Changing an antibody Fv against a MATH domain-containing protein from Spirurina

Target sequence: MALPGNCLRSNIFRDAALPEACWQLCLYPGGKRLENANNVSLFLKMSSTSPTREVRIKVEYRFYFLNDNDQALFSNVNVGEFHAKPPKGGHSWGLRNIPRQKVSAAMDYQF

Starting Fv, numbered sequentially along each chain: VH: EVQLQQSGPELVKPGASVKISCKASGYSITFRAINWVKQSHGKSLEWIGDILALNGRISYNQKFKARATLTVDKSSSTAYMELRSLTSEDSAVYYCVKQHSAIVGEGGLGVWGTGTTVTVSS VL: DIVMTQSPASLAVSLGQRATISCRASKSLNYGYNIQLHWYQQKPGQPPKLLIYLVSKLESGVPVRFSGSGSGTDFTLNIHPVEEEDVATYYCQHSDYYTSTFGSGTKLEIK

This is the structural model for those sequences.
């Protein structure tokens, strides 16, 4: 099992509808913090594409958690107001306590 | 076992269209992008585009964007590629391919379909 | 767009020896957290098969005699020891959120 705080990151992706923002999924197989250690944590992170431009947007996002056959075992929908304020490294929203199982994660979003 | 079964060979005339099907079994087609790849005889592989059934996202190689249309029918677990205005240069084997990662463009092209030979006769 | 250049175009190797296949990207692939560089094997009359993903990770069922390495613009596929079943064409590939590009292929033959 991975230790708390160990993170697996997607490559950064963008959406043409909001070119000033870039996004990354951050998965913590052993939980983000010690109190999450019995669980998995998953976060969506937004950063500004500019070193000086502040970006604020409300996003509805849904995480899907898939079994070995790519069937959704469960999903979770949230609305997050993301605020990237350089020089900070970005702003994240997500779930700290996803039950441990052999799962992969998928996400959908809209502005 | 994950499989992508493609429609059979096509013999078509220049200027016509072809629509290739790709039926997925052994997994849910919803969460992994289906990619389409062209292989001309004796030539390297060319990526045509991908489609994610989850939200309908499509990306095309600019070379094919004016002539190709990718669709997916989740209820039948079948992806389709239509290629229009065919020329002899379109004679090739076409593959559908399951994305390895649930994140588009990541992890490579995991499971390849059976291939569909398209022959454009002049 | 990123251009993927493979060398050599063809390679003849004796059984039991090492085959080395190179792939060069026109721009560094060191962005984000994962390098999206992958290798495929295509035996005569068959579809391509994913061999190695993310530079060095073996796909399930691939023998350990296959290995991948590299960073930046230069990547390598190694086969050691070469066996008769390895007669195939090998392709490298890079992809991102928007596009995907293949190398031109390297044909491996037994001396």
């Amino acid at each position: 099992m991975a230790l708390p705080g160990n993170c697996l990151r997607s490559n950064i992706f963008r959406d043409a509808a909001l070119p000033e923002a870039c996004w990354q999924l951050c998965l913590y197989p052993g939980g983000k913090r010690l109190e999450n250690a019995n669980n998995v944590s998953l976060f969506l992170k937004m950063s500004s594409t500019s070193p000086t431009r502040e970006v604020r947007i409300k996003v509805e996002y849904r995480f899907y958690f898939l079994n070995d056959n790519d069937q959704a075992l469960f999903s979770n929908v949230n609305v997050g107001e993301f605020h990237a304020k350089p020089p900070k490294g970005g702003h994240s929203w997500g779930l700290r306590n996803i039950p441990r199982q052999k799962v992969s994660a998928a996400m959908d979003y809209q502005f | 076992e994950v499989q992508l079964q493609q429609s059979g060979p096509e013999l078509v005339k220049p200027g016509a269209s072809v629509k290739i099907s790709c039926k997925a079994s052994g997994y849910s087609i919803t969460f992994r992008a289906i990619n389409w790849v062209k292989q001309s005889h004796g030539k390297s592989l060319e990526w045509i585009g991908d489609i994610l059934a989850l939200n309908g996202r499509i990306s095309y190689n600019q070379k094919f964007k004016a002539r190709a249309t990718l669709t997916v029918d989740k209820s039948s677990s079948t992806a389709y590629m239509e290629l229009r205005s065919l020329t002899s240069e379109d004679s090739a084997v076409y593959y559908c391919v399951k994305q390895h990662s649930a994140i588009v463009g990541e992890g490579g092209l995991g499971v390849w379909g059976t291939g569909t030979t398209v022959t454009v006769s002049s | 767009d990123i251009v993927m250049t493979q060398s050599p175009a063809s390679l003849a190797v004796s059984l039991g020896q090492r085959a080395t296949i190179s792939c060069r990207a026109s721009k560094s692939l060191n962005y984000g957290y994962n390098i999206q560089l992958h290798w495929y094997q295509q035996k005569p009359g068959q579809p391509p098969k994913l061999l190695i993903y993310l530079v060095s990770k073996l796909e399930s069922g691939v023998p350990v005699r296959f290995s991948g390495s590299g960073s930046g613009t230069d990547f390598t596929l190694n086969i050691h020891p070469v066996e008769e079943e390895d007669v195939a064409t090998y392709y490298c590939q890079h992809s991102d959120y928007y596009t995907s590009t293949f190398g031109s292929g390297t044909k491996l033959e037994i001396k």

All structures and binding effects described here are computed, not measured.

Round 1. The starting design, our first incumbent, receives arginine in place of VH Ser28, tyrosine in place of VH Arg32 and aspartate in place of VH Asn55. Ser28 shares a backbone hydrogen bond with target Asn69, Arg32 forms a salt bridge with target Asp70, and Asn55 hydrogen-bonds to target Asp108. The variant is predicted to be a far worse binder. No reliable pose emerges, but losing a salt bridge and setting acid against acid are plausible costs.

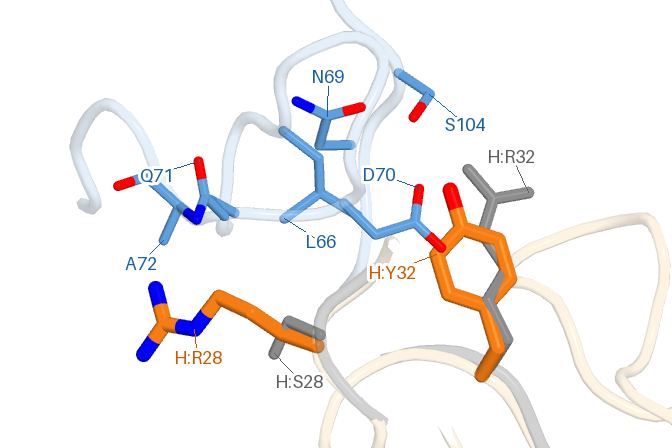
Arginine at VH 28 and tyrosine at VH 32, overlaid on the incumbent's pose near target Asn69, Asp70 and Ser104, with old side chains gray, new ones orange and target residues blue. Dashes in these pictures mark polar contacts in a single prediction; the text counts only contacts that most of the models share.

Round 2. Glutamate replaces VL Tyr31, which grazes target Asn11, and leucine replaces VL Tyr97, which rests on target Phe13. For predicted binding, the pair is beneficial, giving a new incumbent. Glu31 makes no lasting contact and Leu97 only brushes the target, though VL Asn34 gains a hydrogen bond to target Asn11. Neither change can be credited alone.

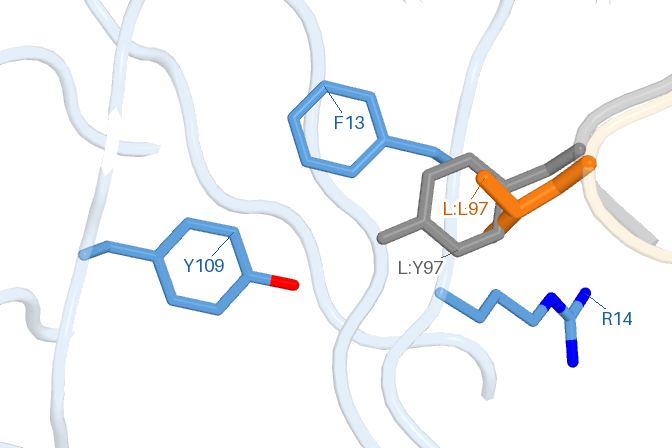
Leucine in place of VL Tyr97, with target Phe13 and Arg14.

Round 3. Leucine goes in place of VH Ser28, which lies against target Asp70 and Gln71 while bonding to Asn69. The binder is predicted to hold the target about as firmly, so the incumbent stays. Leucine keeps these contacts, probably because the hydrogen bond uses only backbone atoms.

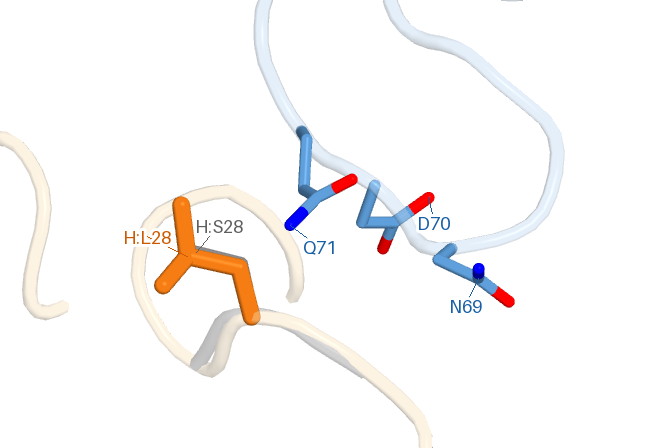
Leucine in place of VH Ser28, with target Asn69, Asp70 and Gln71.

Round 4. Glutamate replaces VL Gly32, which just reaches target Asn11. This variant is a better binder in the prediction and becomes the incumbent. Glu32 touches Asn11 just as lightly, so contacts do not explain the gain. Negative charge may suit the target loop that carries Arg9 and Arg14.

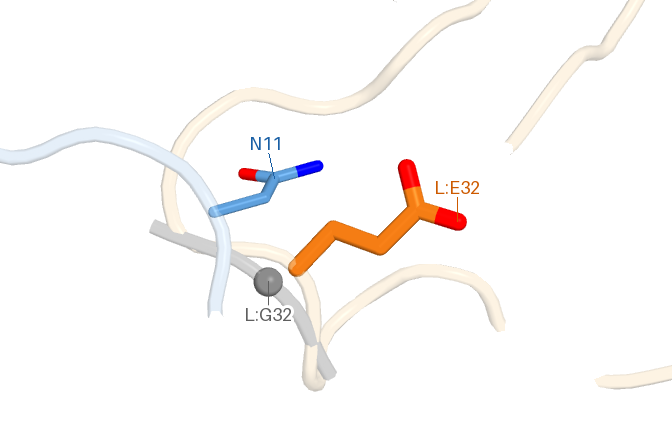
Glutamate in place of VL Gly32, with target Asn11.

Round 5. Tyrosines replace VH Arg32, partner of target Asp70 and Ser104, and VH Asn55, partner of target Asp108. The changes are predicted to be very harmful to binding, and no dependable pose results. As in round 1, losing arginine's charge is a suspect, but both rounds also change Asn55.

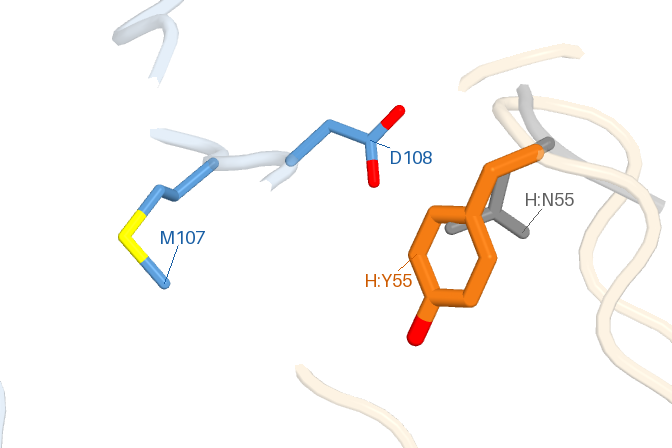
Tyrosine in place of VH Asn55, overlaid on the incumbent's pose near target Met107 and Asp108.

Round 6. We have leucine in place of VH Ala102, aspartate in place of VH Gly110 and tyrosine in place of VL Leu97. Ala102 sits against target Ala106, Gly110 has no regular contact, and Leu97 skims target Phe13 and Arg14. The modelled binder holds the target less firmly. Leu102 reaches target Leu66, Ser104 and Ala105, and Tyr97 meets Phe13, but VH Ser28 and Arg32 lose hydrogen bonds. Those losses may outweigh the added packing.

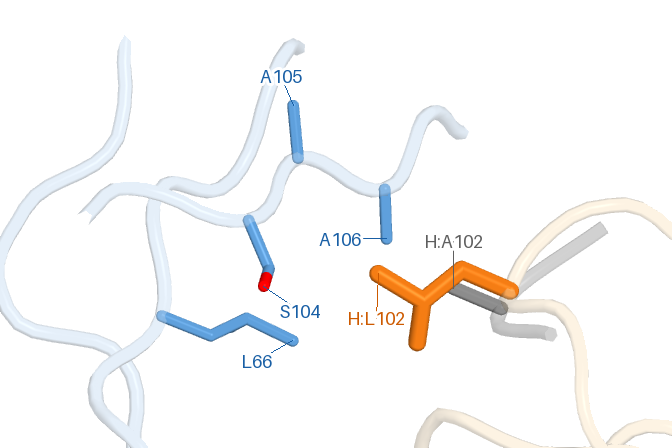
Leucine in place of VH Ala102, with target Leu66, Ser104, Ala105 and Ala106.

Round 7. Tyrosine replaces both VH Glu106, which hydrogen-bonds to the backbone of target Asn11, and VL Leu97, at the edge of target Phe13. The variant is a much poorer binder by prediction. Tyr97 rests on Phe13, but Tyr106 only grazes the target loop, and VH Arg32 loses its bond to target Ser104. Removing an acidic hydrogen-bond acceptor from this loop may contribute.

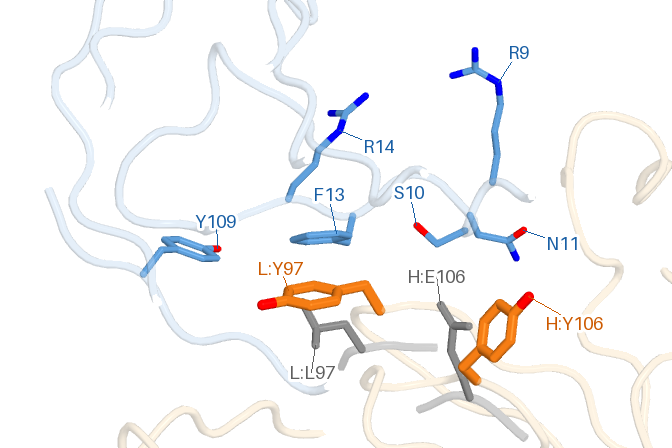
Tyrosines at VH 106 and VL 97, with target Arg9, Ser10, Asn11, Phe13 and Arg14.

Round 8. Phenylalanine replaces VH Leu54, which lies against target Tyr64 and Asp108, and VL Tyr98, which hydrogen-bonds to the backbone of target Arg14. The computed effect on binding is severely harmful. Phe54 also reaches target Met107, but neighbouring VH Asn55 loses Asp108. Phe98, lacking a hydroxyl, loses its bond. Crowding at one site or the missing donor at the other could be responsible.

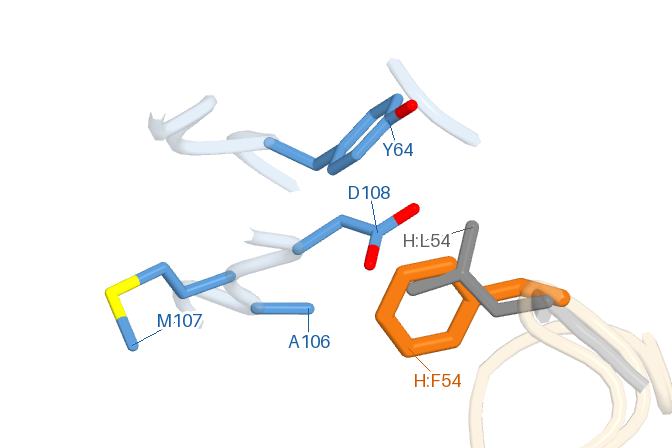
Phenylalanine in place of VH Leu54, with target Tyr64, Met107 and Asp108.

Round 9. Aspartate replaces VH Gly26, lysine replaces VH Arg57 and tyrosine replaces VH Ile103. The old residues make only glancing contact, with target Asn69, Asp15 and Tyr109, and Ser10 and Leu25, respectively. The predicted hold is about as firm, and the incumbent remains. Asp26 bonds to Asn69 through its backbone and Tyr103 settles on target Leu8 and Leu27, while Lys57 stays clear and VH Asn55 loses target Asp108. Gains and losses seem to cancel.

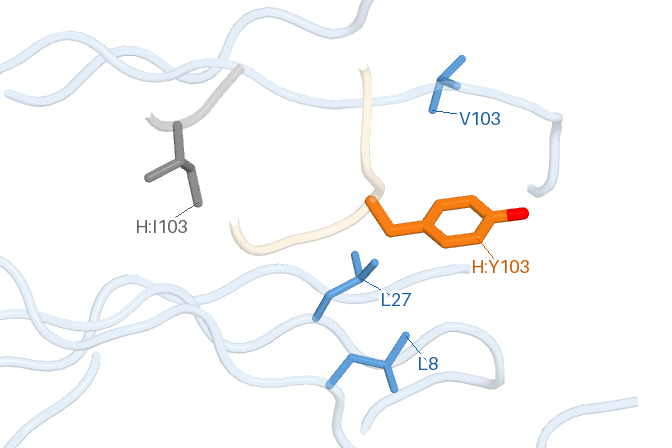
Tyrosine in place of VH Ile103, with target Leu8 and Leu27, the old binder overlaid on the new pose.

Round 10. Aspartate goes in place of VH Gly110, which has no persistent target contact. The variant is expected to be a far worse binder. Asp110 makes no contact either, yet VH Ser28 loses its backbone bond to target Asn69, as in round 6. Glycine may permit a CDR-H3 conformation that supports the interface indirectly.

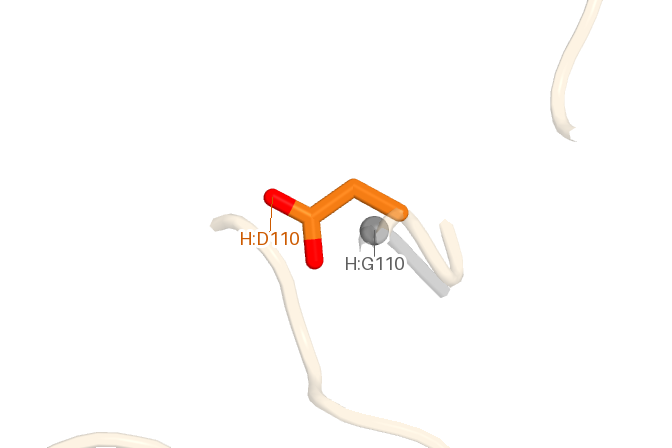
Aspartate in place of VH Gly110, with no target residue near enough to draw.

Round 11. Threonine replaces VH Ser28, beside target Asn69 to Gln71; aspartate replaces VL Asn34, which hydrogen-bonds to target Arg9 and Asn11; and tyrosine replaces VL Leu97, near target Phe13. For predicted binding, the set is very harmful. Thr28 keeps its backbone bond and Tyr97 meets Phe13, but Asp34 loses its bonds, and VL Tyr33 loses its own to Asn11. Aspartate lacks asparagine's amide donor, which may unsettle this network.

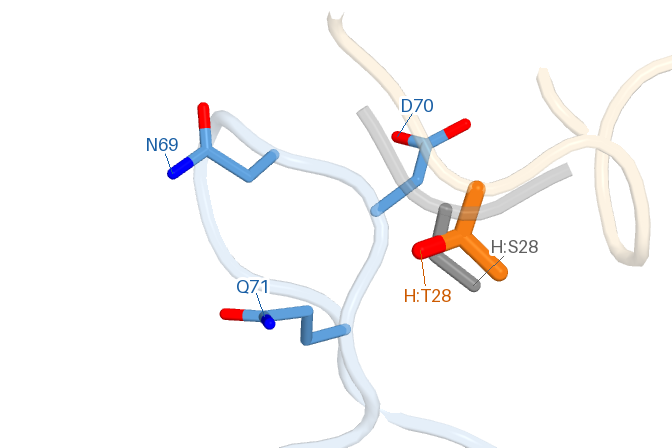
Threonine in place of VH Ser28, with target Asn69, Asp70 and Gln71.

Round 12. Glycine replaces VH His100, which makes no sustained target contact. The modelled binder holds the target about as firmly, and the change is not kept. Gly100 also stays clear, while VH Tyr27 gains contact with target Asn69. The histidine side chain appears dispensable.

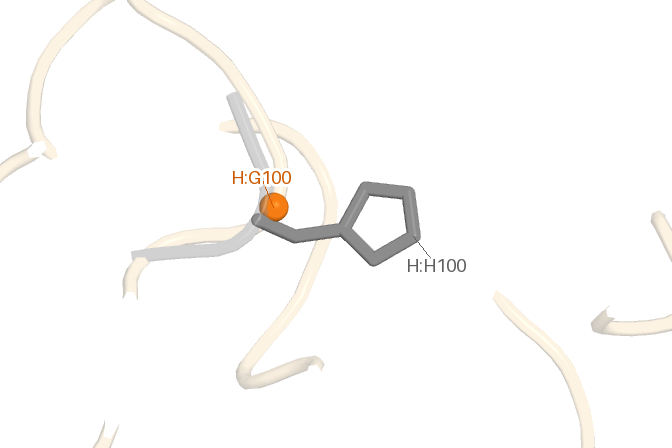
Glycine in place of VH His100, with no target residue near enough to draw.

Round 13. Tyrosine replaces VH Phe31, which nestles among target Tyr64, Leu66, Ala72 and Ala106. Threonine replaces VH Leu54, on target Tyr64 and Asp108, and aspartate replaces VH Glu106, on target Asn11. The variant is predicted to be a much worse binder. Tyr31 loses Ala106, Thr54 loses Asp108, and Asp106 loses steady contact altogether. A hydroxyl may suit the hydrophobic patch poorly, and the shorter side chains may fall short.

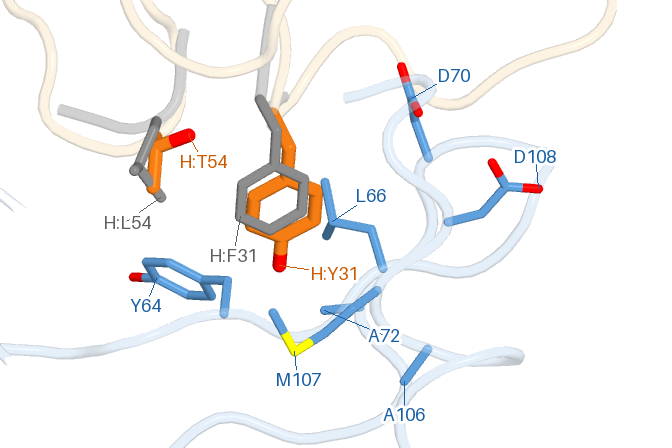
Tyrosine at VH 31 and threonine at VH 54, with target Tyr64, Leu66, Ala72, Ala106 and Asp108.

Round 14. Proline replaces VH Gly26, which brushes target Asn69, and lysine replaces VH Leu54, on target Tyr64 and Asp108. The pair is computed to be highly detrimental to binding. Lys54 hydrogen-bonds to Tyr64 but leaves Asp108. Pro26 has no stable contact, and VH Ser28 loses its bond to Asn69, so proline may distort CDR-H1.

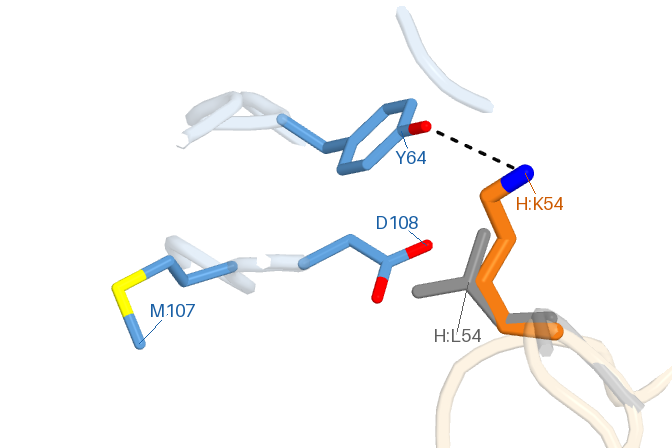
Lysine in place of VH Leu54, with target Tyr64, Met107 and Asp108.

Round 15. Glycine replaces VH His100 and serine replaces VH Gly107, neither of which regularly touches the target, and tyrosine replaces VL Leu97, which skims target Phe13 and Arg14. The binder is predicted to hold the target more firmly and becomes the incumbent. Gly100 and Ser107 stay clear, but VH Ile103 gains target Leu27 and VH Val104 gains target Leu8. Tyr97 rests on Phe13 and bonds to the backbone of target Asn11, a bond VH Glu106 gives up. CDR-H3 may have shifted favorably, though no single change can claim the gain.

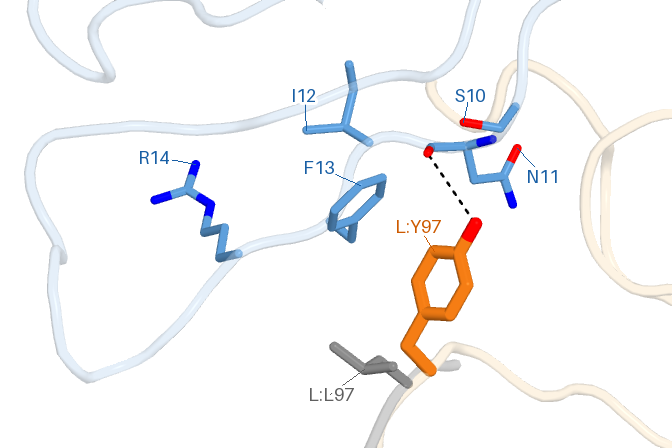
Tyrosine in place of VL Leu97, with target Asn11, Phe13 and Arg14.

This last incumbent is the best overall, with a confidently modelled interface and far better predicted binding than the start. It carries VH Gly100, VH Ser107, VL Glu31 and VL Glu32, with VL 97 back to tyrosine.

Final Fv: VH: EVQLQQSGPELVKPGASVKISCKASGYSITFRAINWVKQSHGKSLEWIGDILALNGRISYNQKFKARATLTVDKSSSTAYMELRSLTSEDSAVYYCVKQGSAIVGESGLGVWGTGTTVTVSS VL: DIVMTQSPASLAVSLGQRATISCRASKSLNEEYNIQLHWYQQKPGQPPKLLIYLVSKLESGVPVRFSGSGSGTDFTLNIHPVEEEDVATYYCQHSDYYTSTFGSGTKLEIK

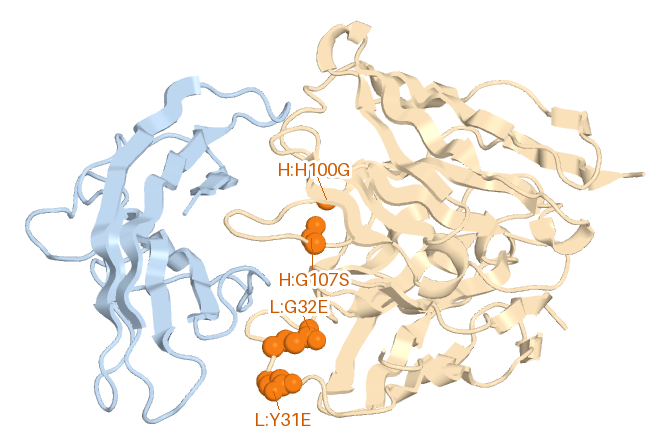
The final complex, target pale blue and binder pale orange, with side chains that differ from the start as orange spheres.

The predictions favor nonpolar side chains on the target's hydrophobic patches: VH Phe31 among target Tyr64, Leu66, Ala72 and Ala106, VH Leu54 on target Tyr64, and VH Ile103 and Val104 on target Leu8 and Leu27. Target Asp70 is served by the positive charges of VH Arg32 and Lys98, target Asp108 by the amide of VH Asn55, and target Asn69 by the backbone of VH 28, where serine or leucine will do. The target loop from Arg9 to Arg14 suits hydrogen-bonding partners, namely VL Tyr33, Asn34, Tyr97 and Tyr98, with glutamate nearby at VL 32.

The clearest thing to avoid is aspartate in place of VH Gly110. The predictions also discourage replacing VH Phe31, Arg32, Leu54, Asn55 or Glu106, or VL Asn34 or Tyr98, although these were only changed in combinations, so their individual importance remains an inference.